# Designing an antibody against a pentapeptide repeat protein

The target is a pentapeptide repeat-containing protein from an unclassified Halodesulfovibrio, possibly a single domain of it.

Target sequence: MRQSHFELLSNGSRAWNNWRNEYPEVEPDLSSADLSEKNLSGYNLHSCNLQHATLANCDLQDVNLTNANLEGANLAGSYVYWTTLSNAKICMLQLAKANVWKPIM

Starting antibody Fv, with heavy (HC) and light (LC) chains each numbered sequentially: VH: EVQLQESGPGLVKPGGSLSLSCAASGFTFSNYYMSWVRQTPERGLEWVAYINTSDQTYYAPSTVKGRFTVSRDNAKNTLYLQMNSLTSEDTAVYYCAASKAPYGGAFPYWGQGTLVTVSS VL: DIQMTQSPASLSASVGDRVTITCRASENINKFLAWYQQKPGKSPKLLVYNANKLQEGVPSRFSGSGSGTDFSLTISSLQPEDFATYYCQHGDRRPFTFGSGTKLEIK

Backbone model:
């Protein structure tokens, strides 16, 4: 995890999404981050490193996780509703522990 | 106590514009996605639009696309709907409503509604 | 868009009756179905979400069931305050759509 990326995410979605639009080449490092119970709805998390992060009980509705690395991430109890998972590194066992409906694969 | 209150009623001529607001209290406004829903006796309840907690907007495509703009001000706990190019078919009671993902697209909280009349 | 078909359109019943109202979706909506009660001049009030989960503060005489395309709302013992119009609504995908309502009237 890069601490500056985690702090920027914690400042709210407007600041985060503006940064993502301004620097689209950056691949944020949120590996092993504790994001449990956060409302991340609508965050642009494409290409993020989320390996071993906890996303337990997160609201992931409308989140973009295209090309994200979710290997080892904990998604238990999260809401994966209309979440974009195209080319994400994630396994079916991780999704089985979440509330999943109509993800975009 | 959760409260949502829409701005007062509006009367506009066809082709005109109107801006609605909805003041929220009693919950953490920035954690909820906010919707506009309208109602007429003839067409019943129609979802119009929502804005999520990240300011992304979604509109009912066949009814309002391009004429309506939803926005929010989290510092003021206020939801807005800008309505342009109005026709008589836009005459309805407009409700604001609040929700979050666990409700599966249901709306636990509603305003009292405000009447918009589009009449020549 | 998903069409939500409610039946019956209207229903007359007596206090104490068991009442069942149905809702059919034109496509599979899983369990993403809500039921609302609306009285004249008031906004809708959420009764049931996710097909069978009772909203806080709603009396236990209300229950929902179903999944996929066929859903029902049951009132086990009708009370005077239950005479209203009832709407179903799906939250499966945008746009969210509502049924046309069932008006429950006192016999």
């Amino acid at each position: 995890m890069r601490q500056s990326h985690f702090e920027l995410l914690s400042n709210g979605s407007r600041a985060w999404n503006n940064w993502r639009n301004e620097y689209p080449e950056v691949e944020p490092d949120l590996s092993s981050a504790d994001l449990s119970e956060k409302n991340l709805s609508g965050y642009n998390l494409h290409s993020c490193n989320l390996q071993h992060a906890t996303l337990a009980n997160c609201d992931l509705q409308d989140v973009n996780l295209t090309n994200a690395n979710l290997e080892g991430a904990n998604l238990a109890g999260s809401y994966v509703y209309w979440t974009t998972l195209s080319n994400a590194k994630i396994c079916m066992l991780q999704l089985a522990k979440a509330n999943v409906w109509k993800p975009i694969m | 106590e959760v409260q949502l209150q829409e701005s007062g009623p509006g009367l506009v001529k066809p082709g005109g514009s109107l801006s609605l607001s909805c003041a929220a209290s009693g919950f953490t406004f920035s954690n909820y996605y906010m919707s506009w829903v309208r109602q007429t006796p003839e067409r019943g309840l129609e979802w119009v639009a929502y804005i999520n907690t990240s300011d992304q907007t979604y509109y009912a495509p066949s009814t309002v696309k391009g004429r309506f703009t939803v926005s929010r001000d989290n510092a003021k706990n206020t939801l807005y709907l800008q309505m342009n190019s109005l026709t008589s078919e836009d005459t309805a009671v407009y409700y604001c409503a609040a929700s979050k993902a666990p409700y599966g697209g249901a709306f636990p909280y509603w305003g009292q509604g405000t009447l918009v009349t589009v009449s020549s | 868009d998903i069409q939500m078909t409610q039946s019956p359109a209207s229903l007359s019943a007596s206090v104490g009756d068991r009442v069942t109202i149905t809702c059919r979706a034109s496509e599979n909506i899983n369990k993403f179905l809500a039921w609302y009660q609306q009285k004249p001049g008031k906004s809708p009030k959420l009764l049931v979400y996710n097909a069978n989960k009772l909203q806080e503060g709603v009396p236990s005489r209300f229950s929902g069931s179903g999944s996929g395309t066929d859903f029902s709302l049951t009132i086990s013992s009708l009370q005077p305050e239950d005479f209203a119009t009832y709407y179903c609504q799906h939250g499966d995908r945008r746009p969210f759509t509502f049924g046309s309502g069932t008006k429950l009237e006192i016999k």

All structures and binding outcomes here are computed predictions, not measurements.

## 1. HC S54Q

HC S54, in CDR-H2, hydrogen-bonds to target S13 and the S41 backbone and rests against G42. Would a candidate with glutamine here outcompete the starting sequence?

Result: No, it is predicted to lose.

No reliable pose emerges. Serine probably fits a tight spot where glutamine is too long. The starting sequence remains the parent sequence.

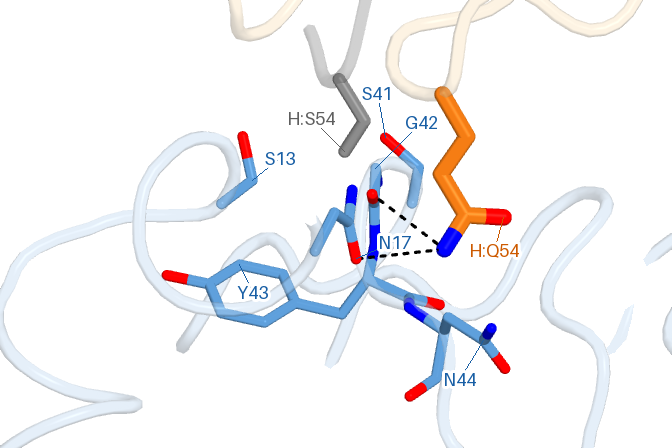
HC S54Q near target S13, S41 and G42, with the old side chain gray, the new one orange and target residues blue. Only one of the repeated predictions is pictured each time, with dashes for its possible hydrogen bonds; the description keeps to bonds found in a majority of the models.

## 2. HC Y33S + HC P102K + HC P108V

HC Y33, in CDR-H1, grazes target Q61. In CDR-H3, P102 lies against target Y79 and P108 makes no lasting contact. Are these replacements harmful or helpful?

Result: Helpful, the prediction suggests, and all three are kept.

HC K102 still meets target Y79, while HC S33 and V108 make no stable contact. HC Y50 loses its bond to target D62, and LC F96 leaves target W82. The contacts do not explain the gain.

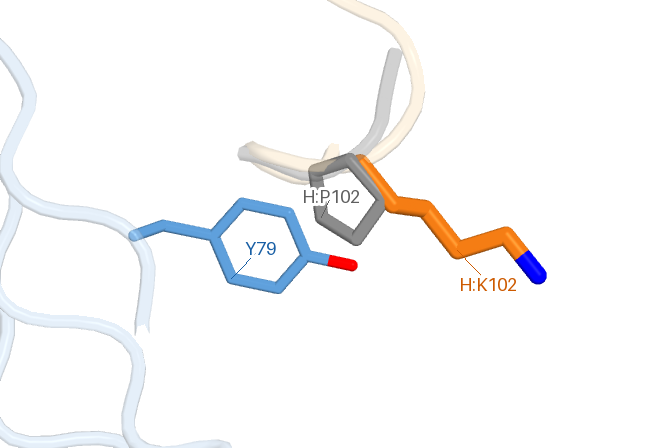
HC P102K beside target Y79.

## 3. HC S33H

HC S33 has no consistent partner on the target. Is histidine here favourable or unfavourable for binding?

Result: Favourable in the model, so it joins the parent sequence.

Histidine just reaches target S41, D59 and Q61. Its polar ring plausibly complements this polar patch, which serine is too short to reach.

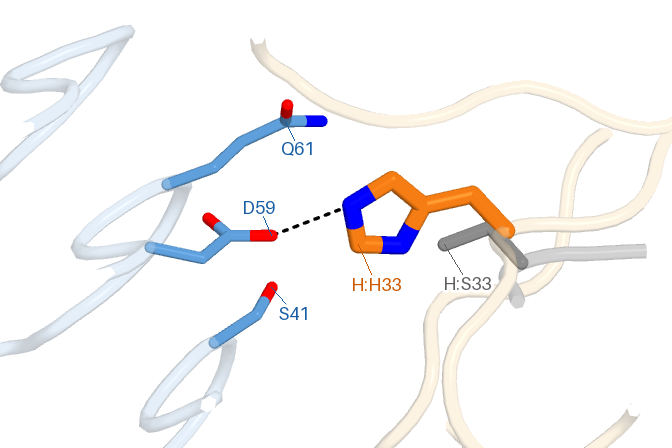
HC S33H with target S41, D59 and Q61.

## 4. HC G105F + LC D92A

HC G105, in CDR-H3, makes no stable contact. LC D92, in CDR-L3, hydrogen-bonds to target W82 and W101, packs against W101 and forms a salt bridge with target K102. Is binding better after these replacements, or not?

Result: Better, as predicted, and both carry forward.

HC F105 settles against target Q61 and Y81. LC A92 gives up the salt bridge and the W82 bond but holds target W101 through packing and a backbone hydrogen bond. HC T53 also engages target N39. New aromatic packing may outweigh the polar losses, though neither replacement is tested alone.

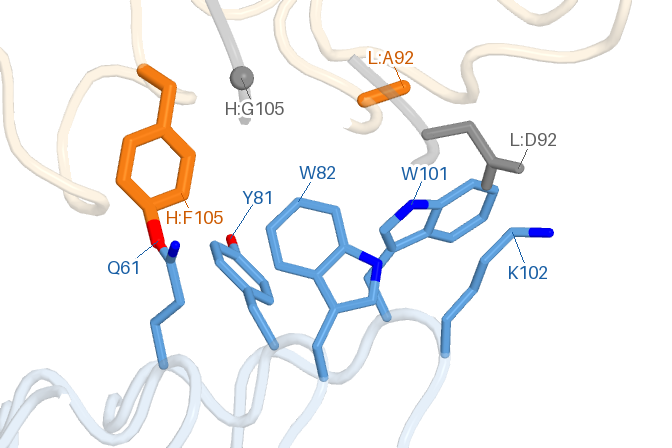
HC G105F + LC D92A among target Q61, Y81, W82, W101 and K102.

## 5. HC H33Y + HC F105M + LC N30E

HC H33 now hydrogen-bonds to target D59, and HC F105 meets target Q61 and Y81. LC N30, in CDR-L1, rests on target W101. Would this candidate beat the parent sequence?

Result: No, it is expected to lose.

HC Y33 bonds to target S41 and D59, and LC E30 stays on target W101, but HC M105 only brushes target Q61. HC Y50 and LC R93 also lose contacts. Thinner packing or the added negative charge could be responsible.

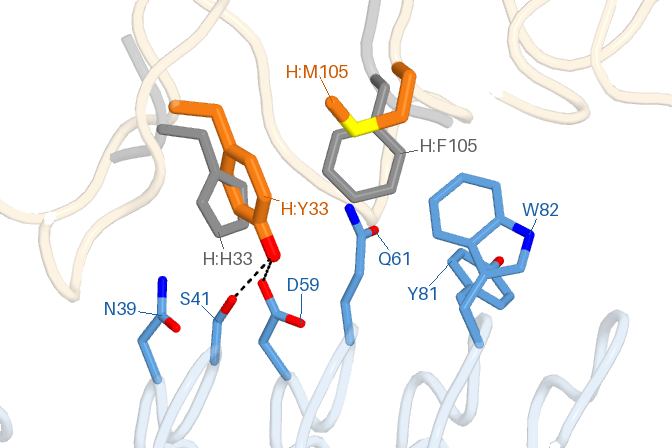
HC H33Y + HC F105M near target S41, D59, Q61 and Y81.

## 6. HC Q56S + HC F105K

HC Q56, in CDR-H2, skims target G42 and D62, while HC F105 leans on target Q61 and Y81. Does this pair harm or help?

Result: It harms predicted binding severely, and is discarded.

The model finds no dependable pose. Burying a charged lysine against the aromatic patch may be costly, although HC S56 could share the blame.

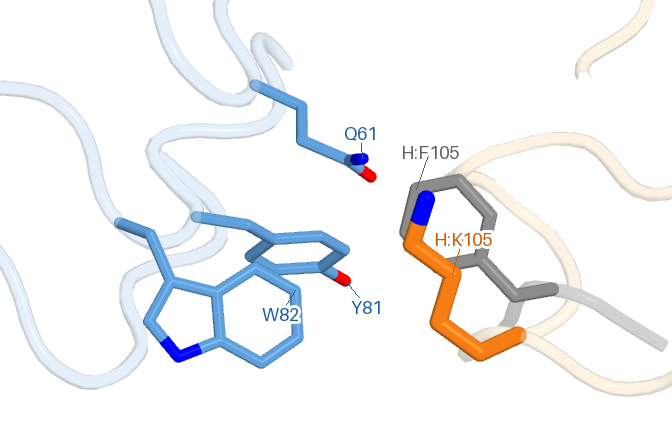
HC F105K near target Q61, Y81 and W82.

## 7. HC T53K + HC K102S

HC T53, in CDR-H2, bonds to and packs against target N39. HC K102 lies on target Y79. Are the replacements favourable or unfavourable?

Result: Strongly unfavourable in the prediction, so the parent sequence stays.

HC K53 forms a salt bridge with target D59, and HC S102 still touches target Y79. However, the hydrogen bonds from HC positions 53 and 31 to target N39 disappear. The long lysine may disturb a closely fitted polar region.

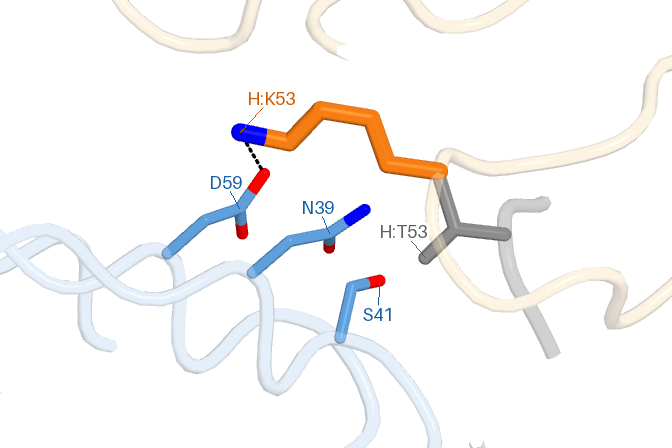
HC T53K with target N39, S41 and D59.

## 8. HC Y50N + HC Q56K

In CDR-H2, Y50 hydrogen-bonds to target Q61, and Q56 lightly touches target G42 and D62. Does binding improve, or not?

Result: It does not; modelled binding is worse, and both are dropped.

Neither new residue holds a contact, although HC Y58 gains a bond to target D62. Asparagine is probably too short to stand in for tyrosine, and lysine finds no acidic partner.

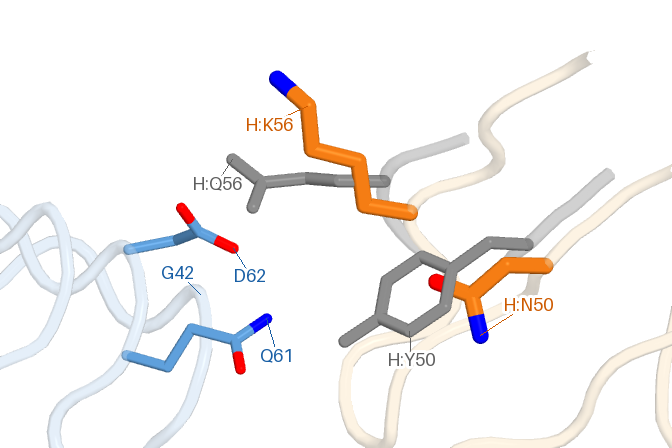
HC Y50N + HC Q56K near target G42, Q61 and D62.

## 9. HC T53D + HC Y58L + LC F32Y

HC T53 bonds to target N39, and nearby HC Y58 grazes target D62. LC F32, in CDR-L1, packs against target Y81 and W101. Would this candidate outcompete the parent sequence?

Result: No, the model expects it to lose.

HC D53 trades target N39 for a backbone bond to target S13, HC L58 loses contact, and LC Y32 keeps both aromatic partners. An acid near target D59 may be unwelcome, but the cause is not isolated.

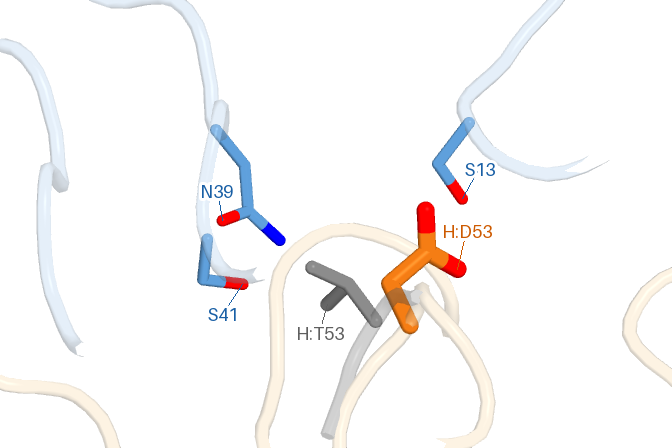
HC T53D with target S13, N39 and S41.

## 10. HC F105G + LC R93D

HC F105 rests against target Q61 and Y81, and LC R93, in CDR-L3, against target W82. Is changing them harmful or helpful?

Result: Helpful, by the prediction, and both enter the parent sequence.

HC G105 makes no stable contact, but LC D93 forms a salt bridge with target K102, and LC R94 now packs against target W82. Swapping a positive charge for a negative one near that lysine plausibly outweighs the lost ring.

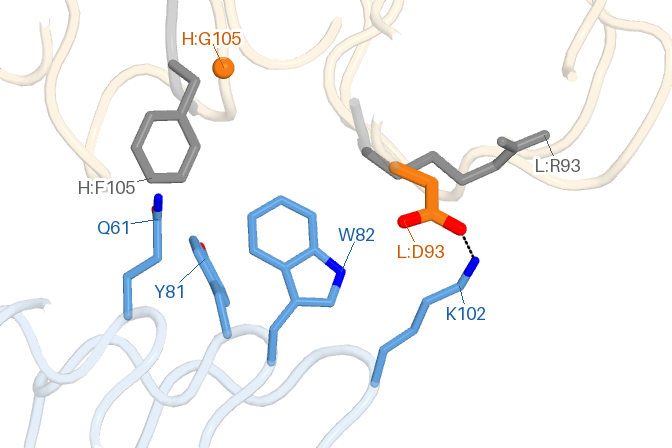
HC F105G + LC R93D among target Q61, Y81, W82 and K102.

## 11. LC A92Y + LC R94L

In CDR-L3, A92 holds target W101, while R94 forms a salt bridge with target D62 and lies against target W82. Is this pair favourable or unfavourable?

Result: Very unfavourable for computed binding, so neither is kept.

LC Y92 retains target W101 and reaches target K102, but LC L94 loses both partners. The HC bonds to target D59 from H33 and to target N39 from T53 also go. Arginine probably matters because it offers both charge and a long packing surface.

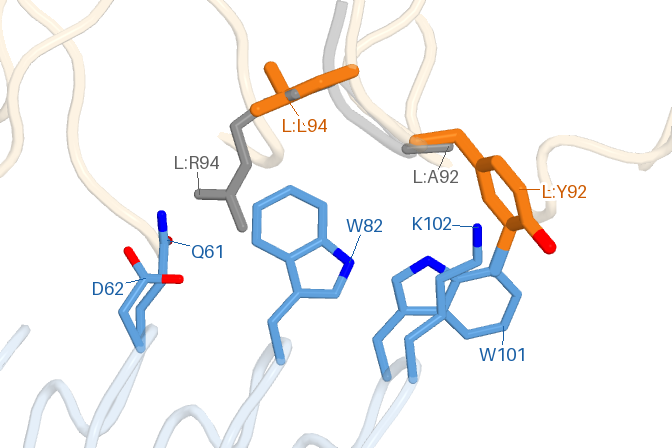
LC A92Y + LC R94L among target D62, W82, W101 and K102.

## 12. HC T53N + LC N28D

HC T53 engages target N39, and LC N28, in CDR-L1, just brushes target W101. Is binding better afterwards, or not?

Result: Not better; it is predicted to be about the same, and the parent sequence stands.

HC N53 makes a backbone bond to target S13, while the HC S30 backbone picks up target N39. LC D28 stays peripheral. This polar network seems able to rearrange around a compact, neutral residue.

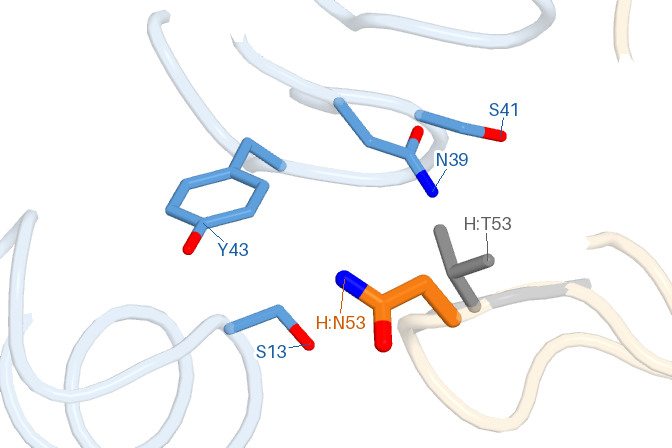
HC T53N near target S13, N39 and S41.

## 13. HC Q56L + LC A92L

HC Q56 skims target G42 and D62. LC A92 packs against target W101 and bonds to it through the backbone. Would a candidate with both leucines beat the parent sequence?

Result: No, it is predicted to lose by a wide margin.

HC L56 still grazes target D62, and LC L92 keeps the same contacts, leaving the drop largely unexplained. Crowding at LC 92 or a nonpolar group beside the target's acid is possible.

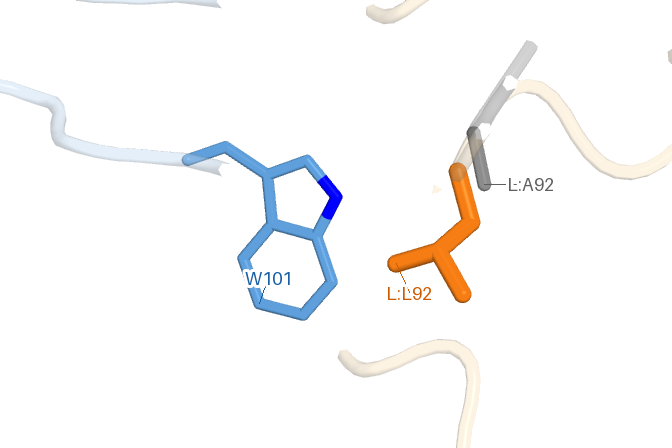
LC A92L beside target W101.

## 14. HC A101R + LC N30E

HC A101, in CDR-H3, nestles against target Y79 and Y81, and LC N30 against target W101. Are these replacements harmful or helpful?

Result: Very harmful in the model, and both are rejected.

The packing persists, and HC R101 adds a hydrogen bond to target Q61, so the contacts show no clear cause. Arginine may overfill alanine's space, or glutamate may suit the tryptophan poorly.

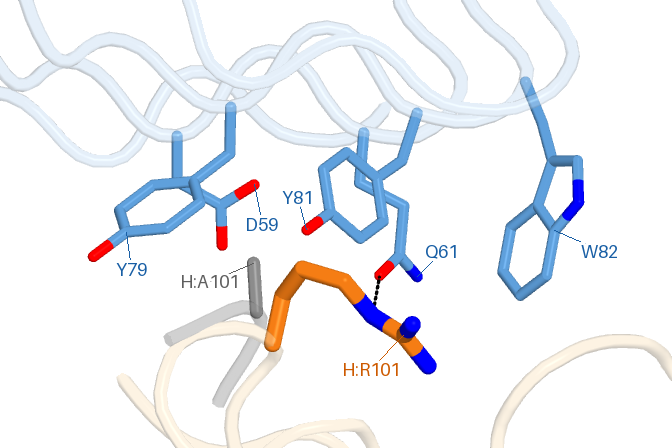
HC A101R among target Q61, Y79 and Y81.

## 15. HC H33Y + LC F32Y + LC A92E

HC H33 bonds to target D59 and packs against Q61. LC F32 meets target Y81 and W101, and LC A92 also holds W101. Is this combination favourable or unfavourable?

Result: Markedly unfavourable, as computed, so the parent sequence is unchanged.

No trustworthy pose is found. Each tyrosine has appeared in an earlier losing candidate, and LC 92 again fares badly with a larger residue. Added bulk is a plausible but unproven cause.

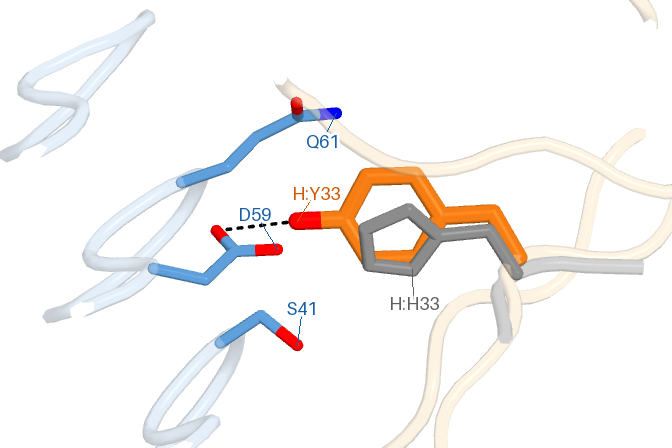
HC H33Y near target S41, D59 and Q61.

## 16. HC Y58R + HC A101Y + LC N30D

HC Y58 grazes target D62, HC A101 sits against target Y79 and Y81, and LC N30 rests on target W101. Does binding improve, or not?

Result: No, predicted binding is much worse, and none is kept.

HC R58 gains a salt bridge with target D62. HC Y101 leaves target Y79 and lies against Q61, Y81 and W82, while LC D30 stays on target W101. As in candidate 14, bulk at HC 101 and an acid at LC 30 come together, and either could be at fault.

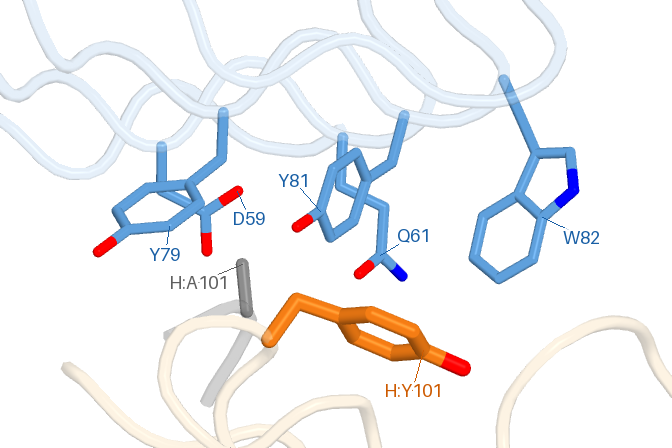
HC A101Y among target Q61, Y79, Y81 and W82.

## 17. HC G105F + LC N30K + LC P95S

HC G105 and LC P95, in CDR-L3, have no lasting target contacts, while LC N30 lies on target W101. Would this candidate outcompete the parent sequence?

Result: Yes, it is predicted to win, and all three are kept.

HC F105 now packs against target Y81, W82 and W101. LC K30 stays on target W101 and bonds to the V100 backbone, while LC S95 makes no stable contact. HC N52 gains a bond to target D62, though LC D93 loses its salt bridge. Filling the aromatic patch and laying lysine along a tryptophan may both contribute.

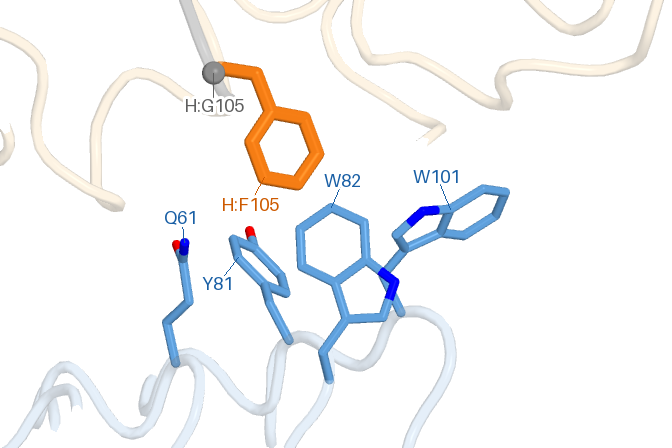
HC G105F among target Y81, W82 and W101.

## What the target wants

Candidate 17 is the best overall, with a confidently modelled interface and far better predicted binding than the start. It carries HC Y33H + P102K + G105F + P108V and LC N30K + D92A + R93D + P95S.

Final sequence: VH: EVQLQESGPGLVKPGGSLSLSCAASGFTFSNYHMSWVRQTPERGLEWVAYINTSDQTYYAPSTVKGRFTVSRDNAKNTLYLQMNSLTSEDTAVYYCAASKAKYGFAFVYWGQGTLVTVSS VL: DIQMTQSPASLSASVGDRVTITCRASENIKKFLAWYQQKPGKSPKLLVYNANKLQEGVPSRFSGSGSGTDFSLTISSLQPEDFATYYCQHGADRSFTFGSGTKLEIK

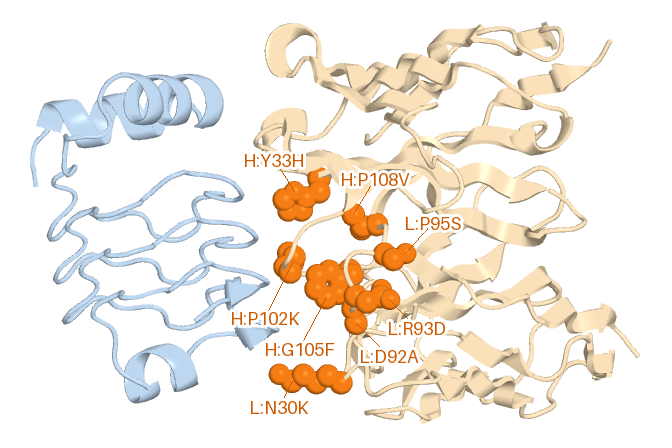
The final complex, with the target pale blue, the binder pale orange and changed side chains as orange spheres.

On the target's aromatic patch of Y79, Y81, W82 and W101, the predictions favor phenylalanines at HC 105 and LC 32, small alanines at HC 101 and LC 92, and lysines at HC 102 and LC 30. LC R94 links target W82 to D62.

On the polar side, they favor HC H33 facing target D59, HC Y50 facing target Q61, and a compact neutral residue at HC 53. HC S54 fits against target S13, S41 and G42, and HC D55 pairs with target R14. An acid at LC 93 seems useful, although its salt bridge does not persist.

The predictions argue against glutamine at HC 54. More tentatively, since these replacements came in groups, they disfavor enlarging either alanine, placing an acid at LC 30 or a charge at HC 53 or 105, and replacing HC Q56 or LC R94. A new hydrogen bond or salt bridge does not by itself ensure better predicted binding.